The target is the oligopeptide transport ATP-binding protein OppF from Actinomycetota, possibly a single domain of it.

Target sequence: MFQDPATSFNPRLTIAECVAEPLIVHGRARSPQDARGRVDELLEAVQLPKAFGDRYPHELSGGQRQRASLARGLALEPSLLVADEPTSALDVSVQARVLELFAELQRELGFAALFISHDLAVVDLLADRIAVLYRGELVEEGTGAQVLGDPQHPYTQRLLASLPVPDPAEQAERRARLHALRAAERPAG

Starting minibinder: GEKERLISIDGKLIEFDEEEYELIEKAKKKYKRGLTFFVFVDEEYLSEEEIRKIIKQVLKSILKS

In silico complex, binder last:
């Protein structure tokens, strides 16, 4: 599995220094002090107080570290964000809030996202398309509804049968909240 | 903006090659709020190179449909 981004912060650096790192490496800032205005904007965009920039990673909760990781990953406005099992360590209520933040950011910024995940609750809520690889080969690809609702390949059928099924009532509430967030008008950009 | 040819993998930014960029931009035009796709893989470890191959493979499939 690709590494867990929520635990990949350098523990000797503050959150602001970690979030500034892409800006410095790519020549957009000379130092964390030079980047601080942009870092503050990124932290606020992921719904963290600016003061959290002065904290170290161990002083944040798992959900707060995940939000900070999003700020770092989005610092240079990438066209594609790749995340490997991004919410697997979070409890259900924290996961829901992180996913809502993600949906809001994606709507505002327009980046594409690739998740590598086996969490059916997340996949069901967010996936536009699902791809299934087996032994390095693409064996099925379709819309979320097609692949989850009518899997065609025997491997896909067995894979989905082995995964925990999310609670329909909880999923309906989560879907409604995400729909409301996605329907809200936001600046283009 | 200015660095739309970037992939962010766990906070590390990597430049698309030209083919990757064309594929992702064509795919993104199908979705107003941004494209989200999920990949199920078996239990093998994935390197950056493998993730990039998956991206191309999946995007080509999406664009065929």
């Amino acid at each position: 599995m690709f590494q867990d981004p929520a635990t990949s912060f350098n523990p000797r650096l503050t959150i602001a220094e970690c979030v500034a790192e892409p800006l410095i490496v790519h020549g957009r800032a000379r130092s964390p002090q030079d980047a601080r205005g942009r870092v503050d904007e990124l932290l606020e965009a992921v719904q963290l107080p600016k003061a959290f920039g002065d904290r170290y990673p161990h002083e944040l909760s798992g959900g707060q570290r995940q939000r900070a990781s999003l700020a770092r990953g989005l610092a240079l406005e990438p066209s594609l964000l790749v995340a490997d099992e991004p919410t697997s360590a979070l409890d259900v209520s924290v996961q829901a809030r992180v996913l809502e933040l993600f949906a809001e950011l994606q709507r505002e910024l327009g980046f594409a996202a690739l998740f590598i995940s086996h969490d059916l609750a997340v996949v069901d809520l967010l996936a536009d398309r699902i791809a299934v690889l087996y032994r390095g080969e693409l064996v099925e690809e379709g819309t979320g509804a097609q692949v989850l609702g009518d899997p065609q390949h025997p491997y896909t059928q067995r894979l989905l049968a082995s995964l925990p099924v999310p609670d329909p009532a909880e999923q309906a509430e989560r879907r409604a909240r995400l729909h409301a967030l996605r329907a809200a008008e936001r600046p283009a950009g | 903006g200015e660095k739309e040819r970037l992939i962010s993998i766990d906070g590390k930014l990597i430049e698309f090659d030209e083919e990757e960029y064309e594929l992702i931009e064509k795919a993104k035009k199908k979705y107003k709020r941004g494209l989200t796709f999920f990949v199920f893989v078996d239990e093998e470890y994935l390197s950056e190179e493998e993730i990039r191959k998956i991206i191309k493979q999946v995007l080509k499939s999406i664009l065929k449909s």

Every structure and binding effect described here is a computed prediction, not a measurement.

Q: Binder Tyr45 sits in a loop, with no steady target contact. Is Y45E a neutral change for predicted binding?

A: Yes, neutral. Glu45 finds no lasting partner either, which probably explains why trading an aromatic ring for a negative charge matters so little. The starting sequence remains the working design.

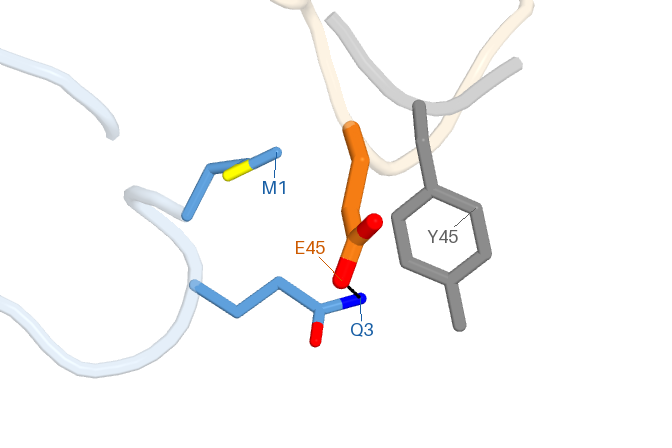
Y45E near target Met1 and Gln3, with the old side chain in gray, the new one in orange and target residues in blue. Dashes in these pictures mark polar contacts in a single prediction; some don't hold up in repeat predictions, and the text doesn't count them.

Q: Binder Glu4, in a loop, and Leu6, in the first strand, hydrogen-bond through their backbones to target Ser79. Leu6 also rests against target Leu76 and Pro78, while binder Ile55, in the second helix, touches target Leu80. Would dropping E4H+L6N+I55M from the panel mean missing a better binder?

A: No, it is predicted to bind about the same and is not kept. Asn6 lets go of Leu76 but keeps Pro78, Met55 still meets Leu80, and the bonds to Ser79 survive. Backbone bonds can outlast a change of side chain, which may explain the tolerance.

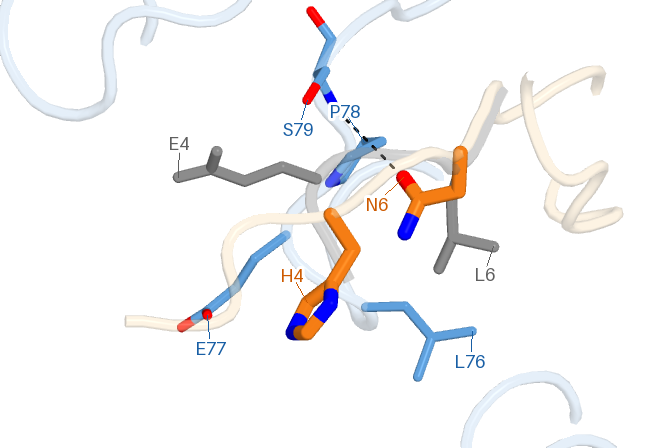
L6N and E4H beside target Leu76, Glu77, Pro78 and Ser79.

Q: Binder Leu13, in the second strand, touches target His26 and Leu76. Binder Ile24, in the first helix, touches target Leu80, and the backbone of binder loop residue Val41 bonds to target His118. Where does L13V+I24L+V41L land relative to the working design?

A: Above it in predicted binding, so this mutant becomes the working design. Val13 keeps the same partners, Leu24 shifts to Ser79, and Leu41 holds the His118 bond while reaching target Ile116. That added hydrophobic contact may help, but no replacement is tested alone, so none can take the credit.

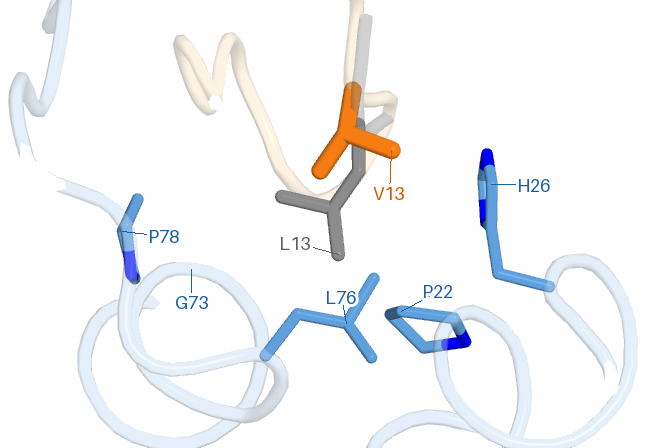
L13V with target Pro22, His26, Gly73, Leu76 and Pro78.

Q: Binder Leu6 lies against target Leu76 and Pro78 and pairs its backbone with target Ser79 and Leu80. Is L6Y neutral for predicted binding?

A: No, it is detrimental, and Leu6 stays. Tyr6 adds contact with target His26 and a hydrogen bond to target Arg28, but loses the backbone bond to Leu80. The bulky ring may disturb the strand pairing, at a cost its new contacts do not repay.

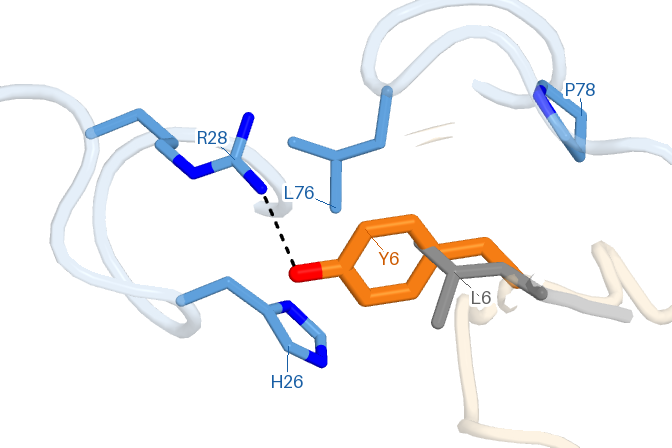
L6Y among target His26, Arg28, Leu76 and Pro78.

Q: Binder Phe37, in the third strand, pairs its backbone with target Ala113 and Phe115 and contacts target Ala113, Leu114 and Arg129. Would leaving out F37N mean missing a better binder?

A: No, predicted binding declines, so it can go. Asn37 only grazes Ala113 and Arg129, and the backbone pairing at this position disappears. Asparagine is small, polar and a poorer strand former than phenylalanine, so it probably holds this stretch in place less well.

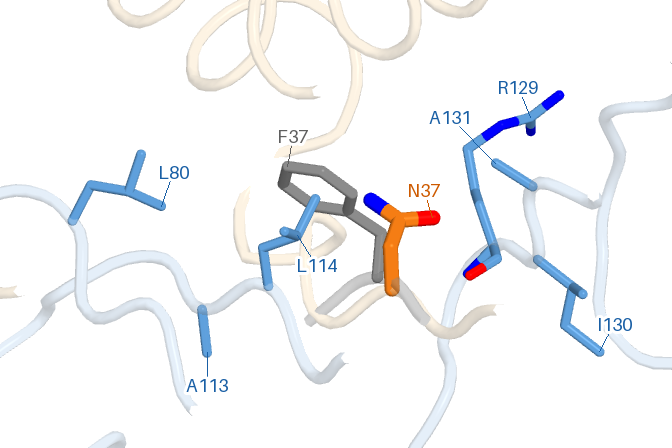
F37N with target Leu80, Ala113, Leu114, Arg129, Ile130 and Ala131.

Q: Binder Gln57, in the second helix, leans on target Leu138. Where does Q57M land relative to the working design?

A: On par in the prediction, and it is not adopted. Met57 touches the same leucine, while elsewhere binder Arg33 loses its salt bridge to target Asp128. A more hydrophobic side chain of similar length seems to offer little here.

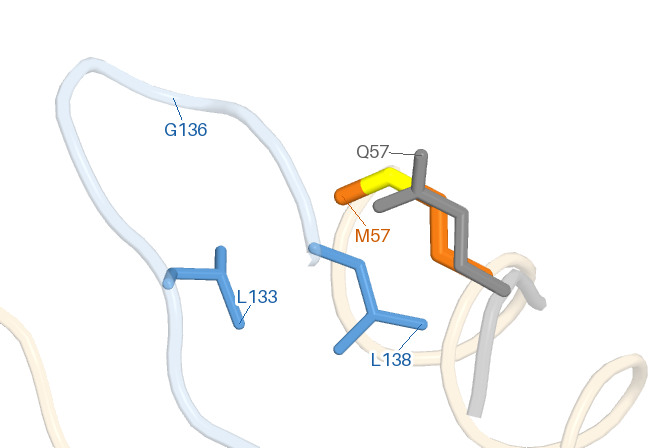
Q57M beside target Leu133, Gly136 and Leu138.

Q: Binder Leu6 touches target Leu76 and Pro78. Binder Thr36, in the third strand, hydrogen-bonds to target Gln106, touches Leu126 and pairs with Asp128 and Arg129. Binder Leu46, in a loop, brushes target Met1, Phe2 and Ile116. Is L6Y+T36L+L46K neutral for predicted binding?

A: No, it is detrimental and is set aside. Leu36 gains hydrophobic contact with target Phe102, Ala113 and Phe115 but cannot make threonine's side-chain bond to Gln106. Lys46 only skims target Asp84, and Tyr6 again lacks the backbone bond to target Leu80. L6Y was unfavorable alone, so the other replacements need not be at fault.

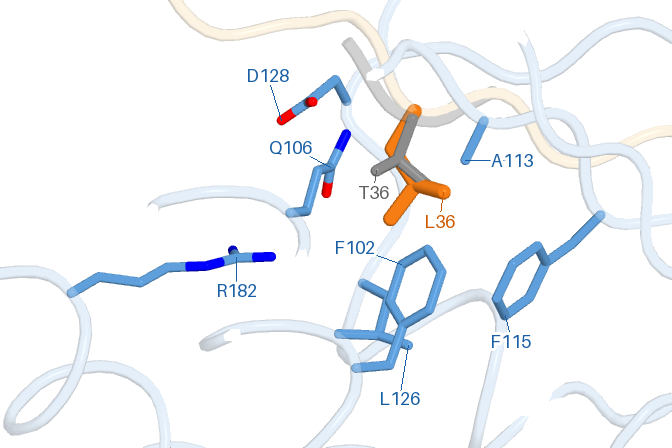
T36L with target Phe102, Gln106, Ala113, Phe115, Leu126, Asp128 and Arg182.

Q: Binder Leu35, in the loop leading into the third strand, bonds through its backbone to target Gln106 and Ala113. Would dropping L35P mean missing a better binder?

A: Yes, it is predicted to bind better and becomes the working design. Pro35 keeps those bonds and settles against target Ala112. Nearby, binder Gly34 gains a backbone bond to Gln106, and binder Thr36 meets target Phe115, though it loses its pairing with Arg129. Proline restricts the backbone and may hold the loop in a shape suited to entering the strand.

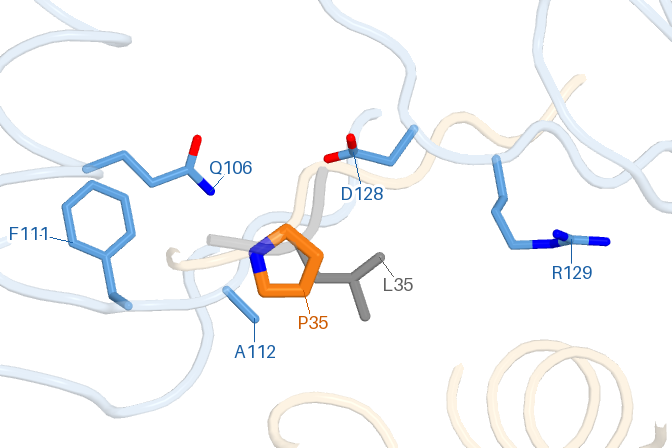
L35P with target Gln106, Phe111, Ala112, Asp128 and Arg129.

Q: Binder Ile62, in the second helix, rests against target Arg129. Where does I62E land relative to the working design?

A: On par in predicted binding, so Ile62 stays. Glu62 keeps the contact and forms a salt bridge with Arg129. The charges match, but such a pair may do little more than repay the cost of taking both groups away from water.

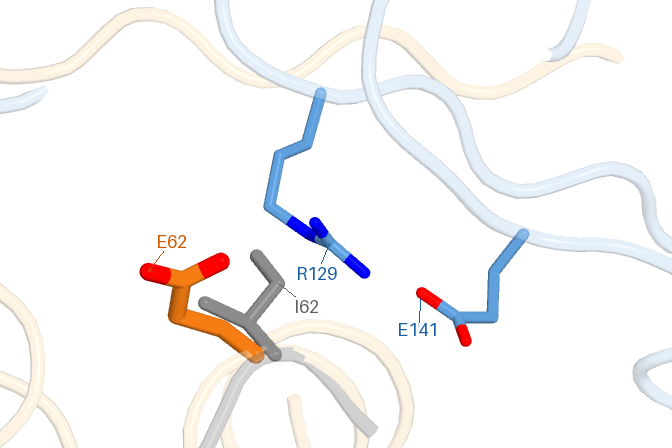
I62E beside target Arg129 and Glu141.

Q: Binder Phe37 now engages the target mainly by backbone pairing with Ala113 and Phe115. Binder Phe40, on the same strand, pairs with target Ala131 and Leu133 and fills a pocket including Val123, Ile130, Val132, Leu148, Leu159 and Leu160. Binder Ile62 touches target Arg129. Is F37N+F40L+I62E neutral for predicted binding?

A: No, it is strongly detrimental and is discarded. The binder shifts, and its third strand appears to slip by one residue. Asn37 takes over Thr36's bonds to target Gln106 and Asp128, while Leu40 pairs with target Phe115 and Ser117. Glu62 bridges to Arg129 but lies near the like-charged target Glu141. F37N is a suspect given its earlier result, though this mutant cannot separate the effects.

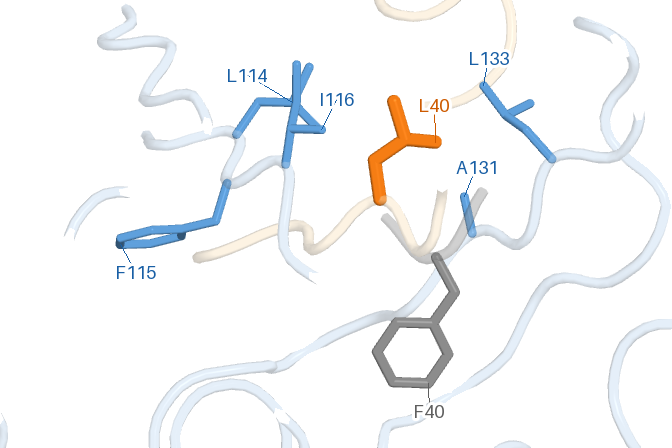
F40L with target Leu114, Phe115, Ile116, Ala131 and Leu133, with the old binder laid onto the new pose.

Q: Binder Phe40 occupies that largely hydrophobic target pocket, also touching Ser117 and His118. Would dropping the single replacement F40L mean missing a better binder?

A: No, it is predicted to bind about the same, and Phe40 is retained. Leu40 reaches less of the pocket but keeps target Ile130, Val132 and Leu159, plus the backbone pairing with Ala131 and Leu133. A smaller hydrophobic side chain seems sufficient when the rest of the strand is unchanged.

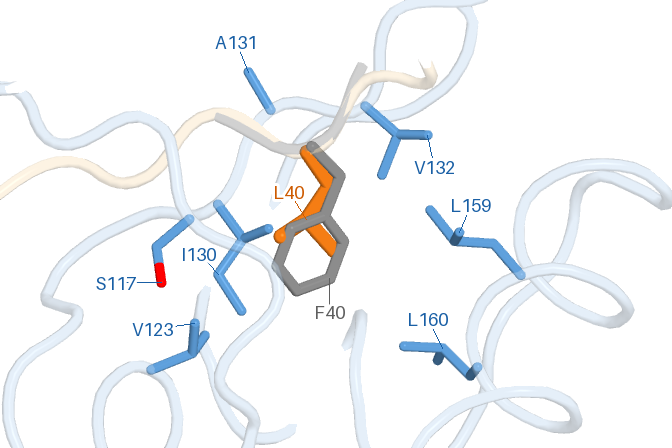
F40L among target Ser117, Val123, Ile130, Ala131, Val132, Leu159 and Leu160.

Q: Binder Ser8, in the first strand, hydrogen-bonds to the backbone of target Gly73, touches Pro78 and pairs with Leu80 and Val82. Binder Glu25, in the first helix, brushes target Ser79, and binder Leu41 touches target Ile116 and bonds to His118. Where does S8G+E25V+L41E land?

A: Below the working design in predicted binding, so it is not kept. Gly8 retains only a faint touch on Val82, Val25 has no steady partner, and Glu41 keeps the His118 bond but trades Ile116 for target Leu133. A flexible glycine may loosen the strand, and a charge may sit poorly among hydrophobic residues, but neither is tested alone.

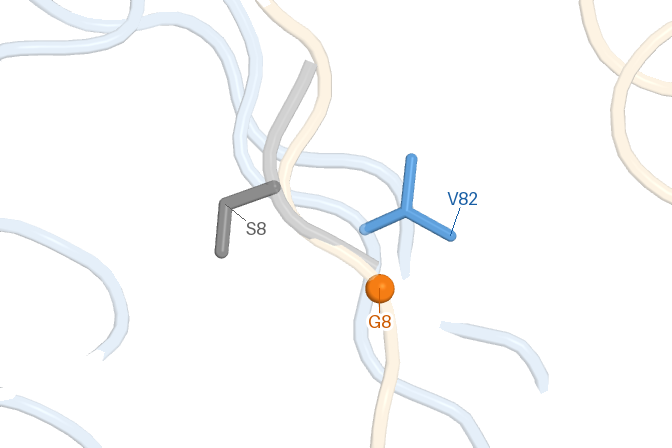
S8G near target Val82, with the old binder laid onto the new pose.

Q: With Pro35 in place, binder Phe37 pairs its backbone with target Ala113 and Phe115. Is F37N alone neutral for predicted binding in this setting?

A: No, it is strongly detrimental, and Phe37 stays. Asn37 loses the pairing and makes only glancing contact with target Ala113, Phe115 and Arg129. In the binder's first helix, Lys28 also loses target Gly110 and Ala112. Since Phe37 showed little side-chain contact here, its value may lie in supporting the strand and the binder's own fold.

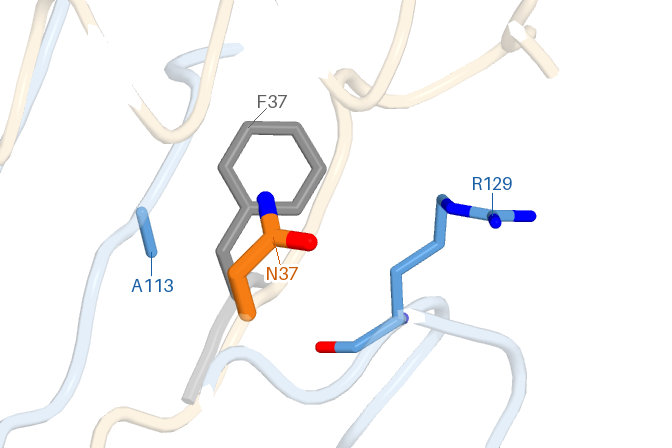
F37N beside target Ala113 and Arg129.

Q: Binder Gly11, in the turn between the first two strands, lightly touches target Pro22, Arg72 and Gly73. Would leaving out G11L mean missing a better binder?

A: No, predicted binding falls sharply, and Gly11 stays. Leu11 contacts target Leu70, Gly73 and Leu81, but the binder shifts: its Leu6 loses target Leu76 and Pro78, and its Ser8 no longer rests on Gly73. The turn probably needs glycine's small size or its unusual backbone angles.

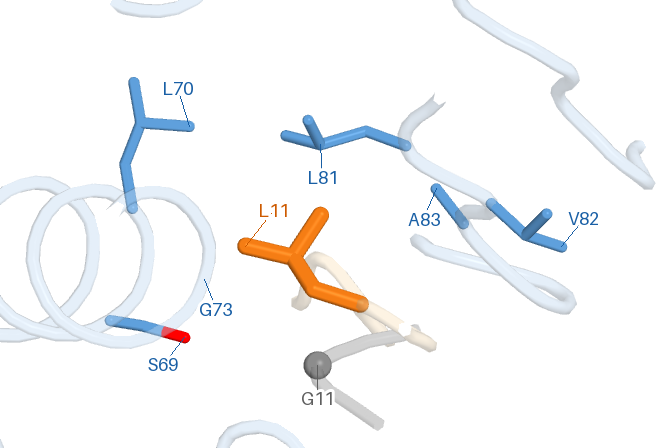
G11L with target Ser69, Leu70, Gly73, Leu81, Val82 and Ala83, with the old binder laid onto the new pose.

Q: Binder Pro35 sits against target Ala112, with backbone bonds to target Gln106 and Ala113. Where does P35M land relative to the working design?

A: Far below it in the prediction, so Pro35 stays. Met35 loses those bonds and only skims target Gln106, Ala113 and Asp128. This fits a benefit from proline's rigidity, although flexible leucine did keep the bonds, so rigidity may not be the whole explanation.

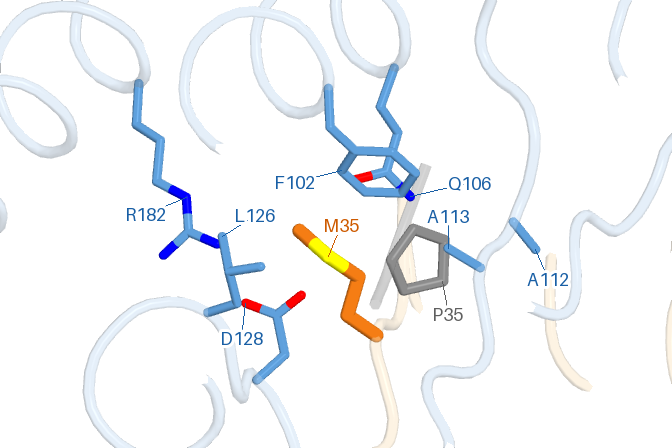
P35M with target Phe102, Gln106, Ala112, Ala113, Leu126, Asp128 and Arg182.

Q: Binder Asp10, in the turn after the first strand, bonds to the backbones of target Val82 and Asp84. Binder Glu25 brushes target Ser79, and binder Pro35 engages target Gln106, Ala112 and Ala113. Is D10W+E25Q+P35N neutral for predicted binding?

A: No, it is strongly detrimental and is not adopted. Trp10 lies against target Ala83, Asp84 and Pro86 and bonds through its backbone to Arg72, but gives up aspartate's bonds. Gln25 has no steady contact, and Asn35 keeps only the pairing with Ala113. A bulkier turn and the missing proline could both contribute.

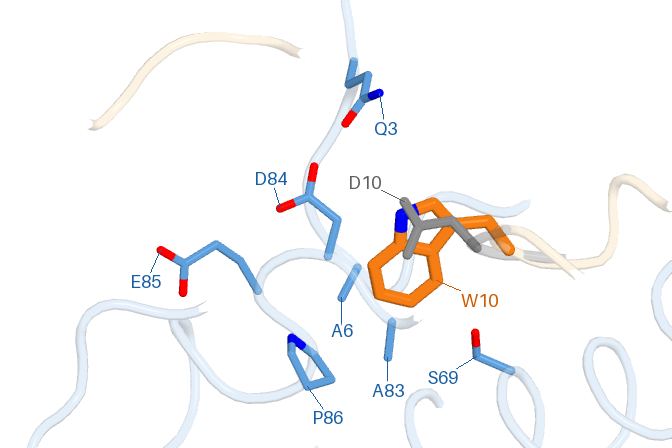
D10W with target Gln3, Ala6, Ser69, Ala83, Asp84, Glu85 and Pro86.

The best design overall carries L13V+I24L+L35P+V41L and is predicted to bind far better than the start, with a confidently modelled interface.

Final sequence: GEKERLISIDGKVIEFDEEEYELLEKAKKKYKRGPTFFVFLDEEYLSEEEIRKIIKQVLKSILKS

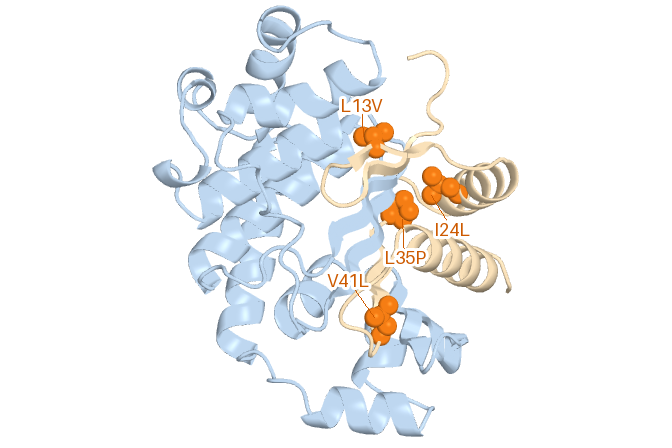
The final complex, with the target in pale blue, the binder in pale orange and side chains that differ from the start as orange spheres.

The predictions favor a binder that pairs backbone to backbone with this target's strands. Binder residues 6 to 10 run along target Ser79 to Val82, while residues 35 to 40 pair with target Ala113 to Ser117 on one side and Asp128 to Leu133 on the other.

In the first segment, they favor leucine over tyrosine at 6, Ser8 and Asp10 for their bonds to the target backbone, and glycine at 11. In the second, they favor proline at 35, Thr36 facing target Gln106, and phenylalanine at 37. Phe38 lies against target Phe115, Val122, Val123 and Leu126, though it is never varied. Position 40 accepts phenylalanine or leucine, and the preferred Leu41 comes as a set with Val13 and Leu24.

The replacements at 45, 57 and 62 make little predicted difference. The changes to avoid are asparagine at 37, bulk at 11, methionine in place of Pro35 and, more generally, new side-chain contacts gained at the expense of strand pairing.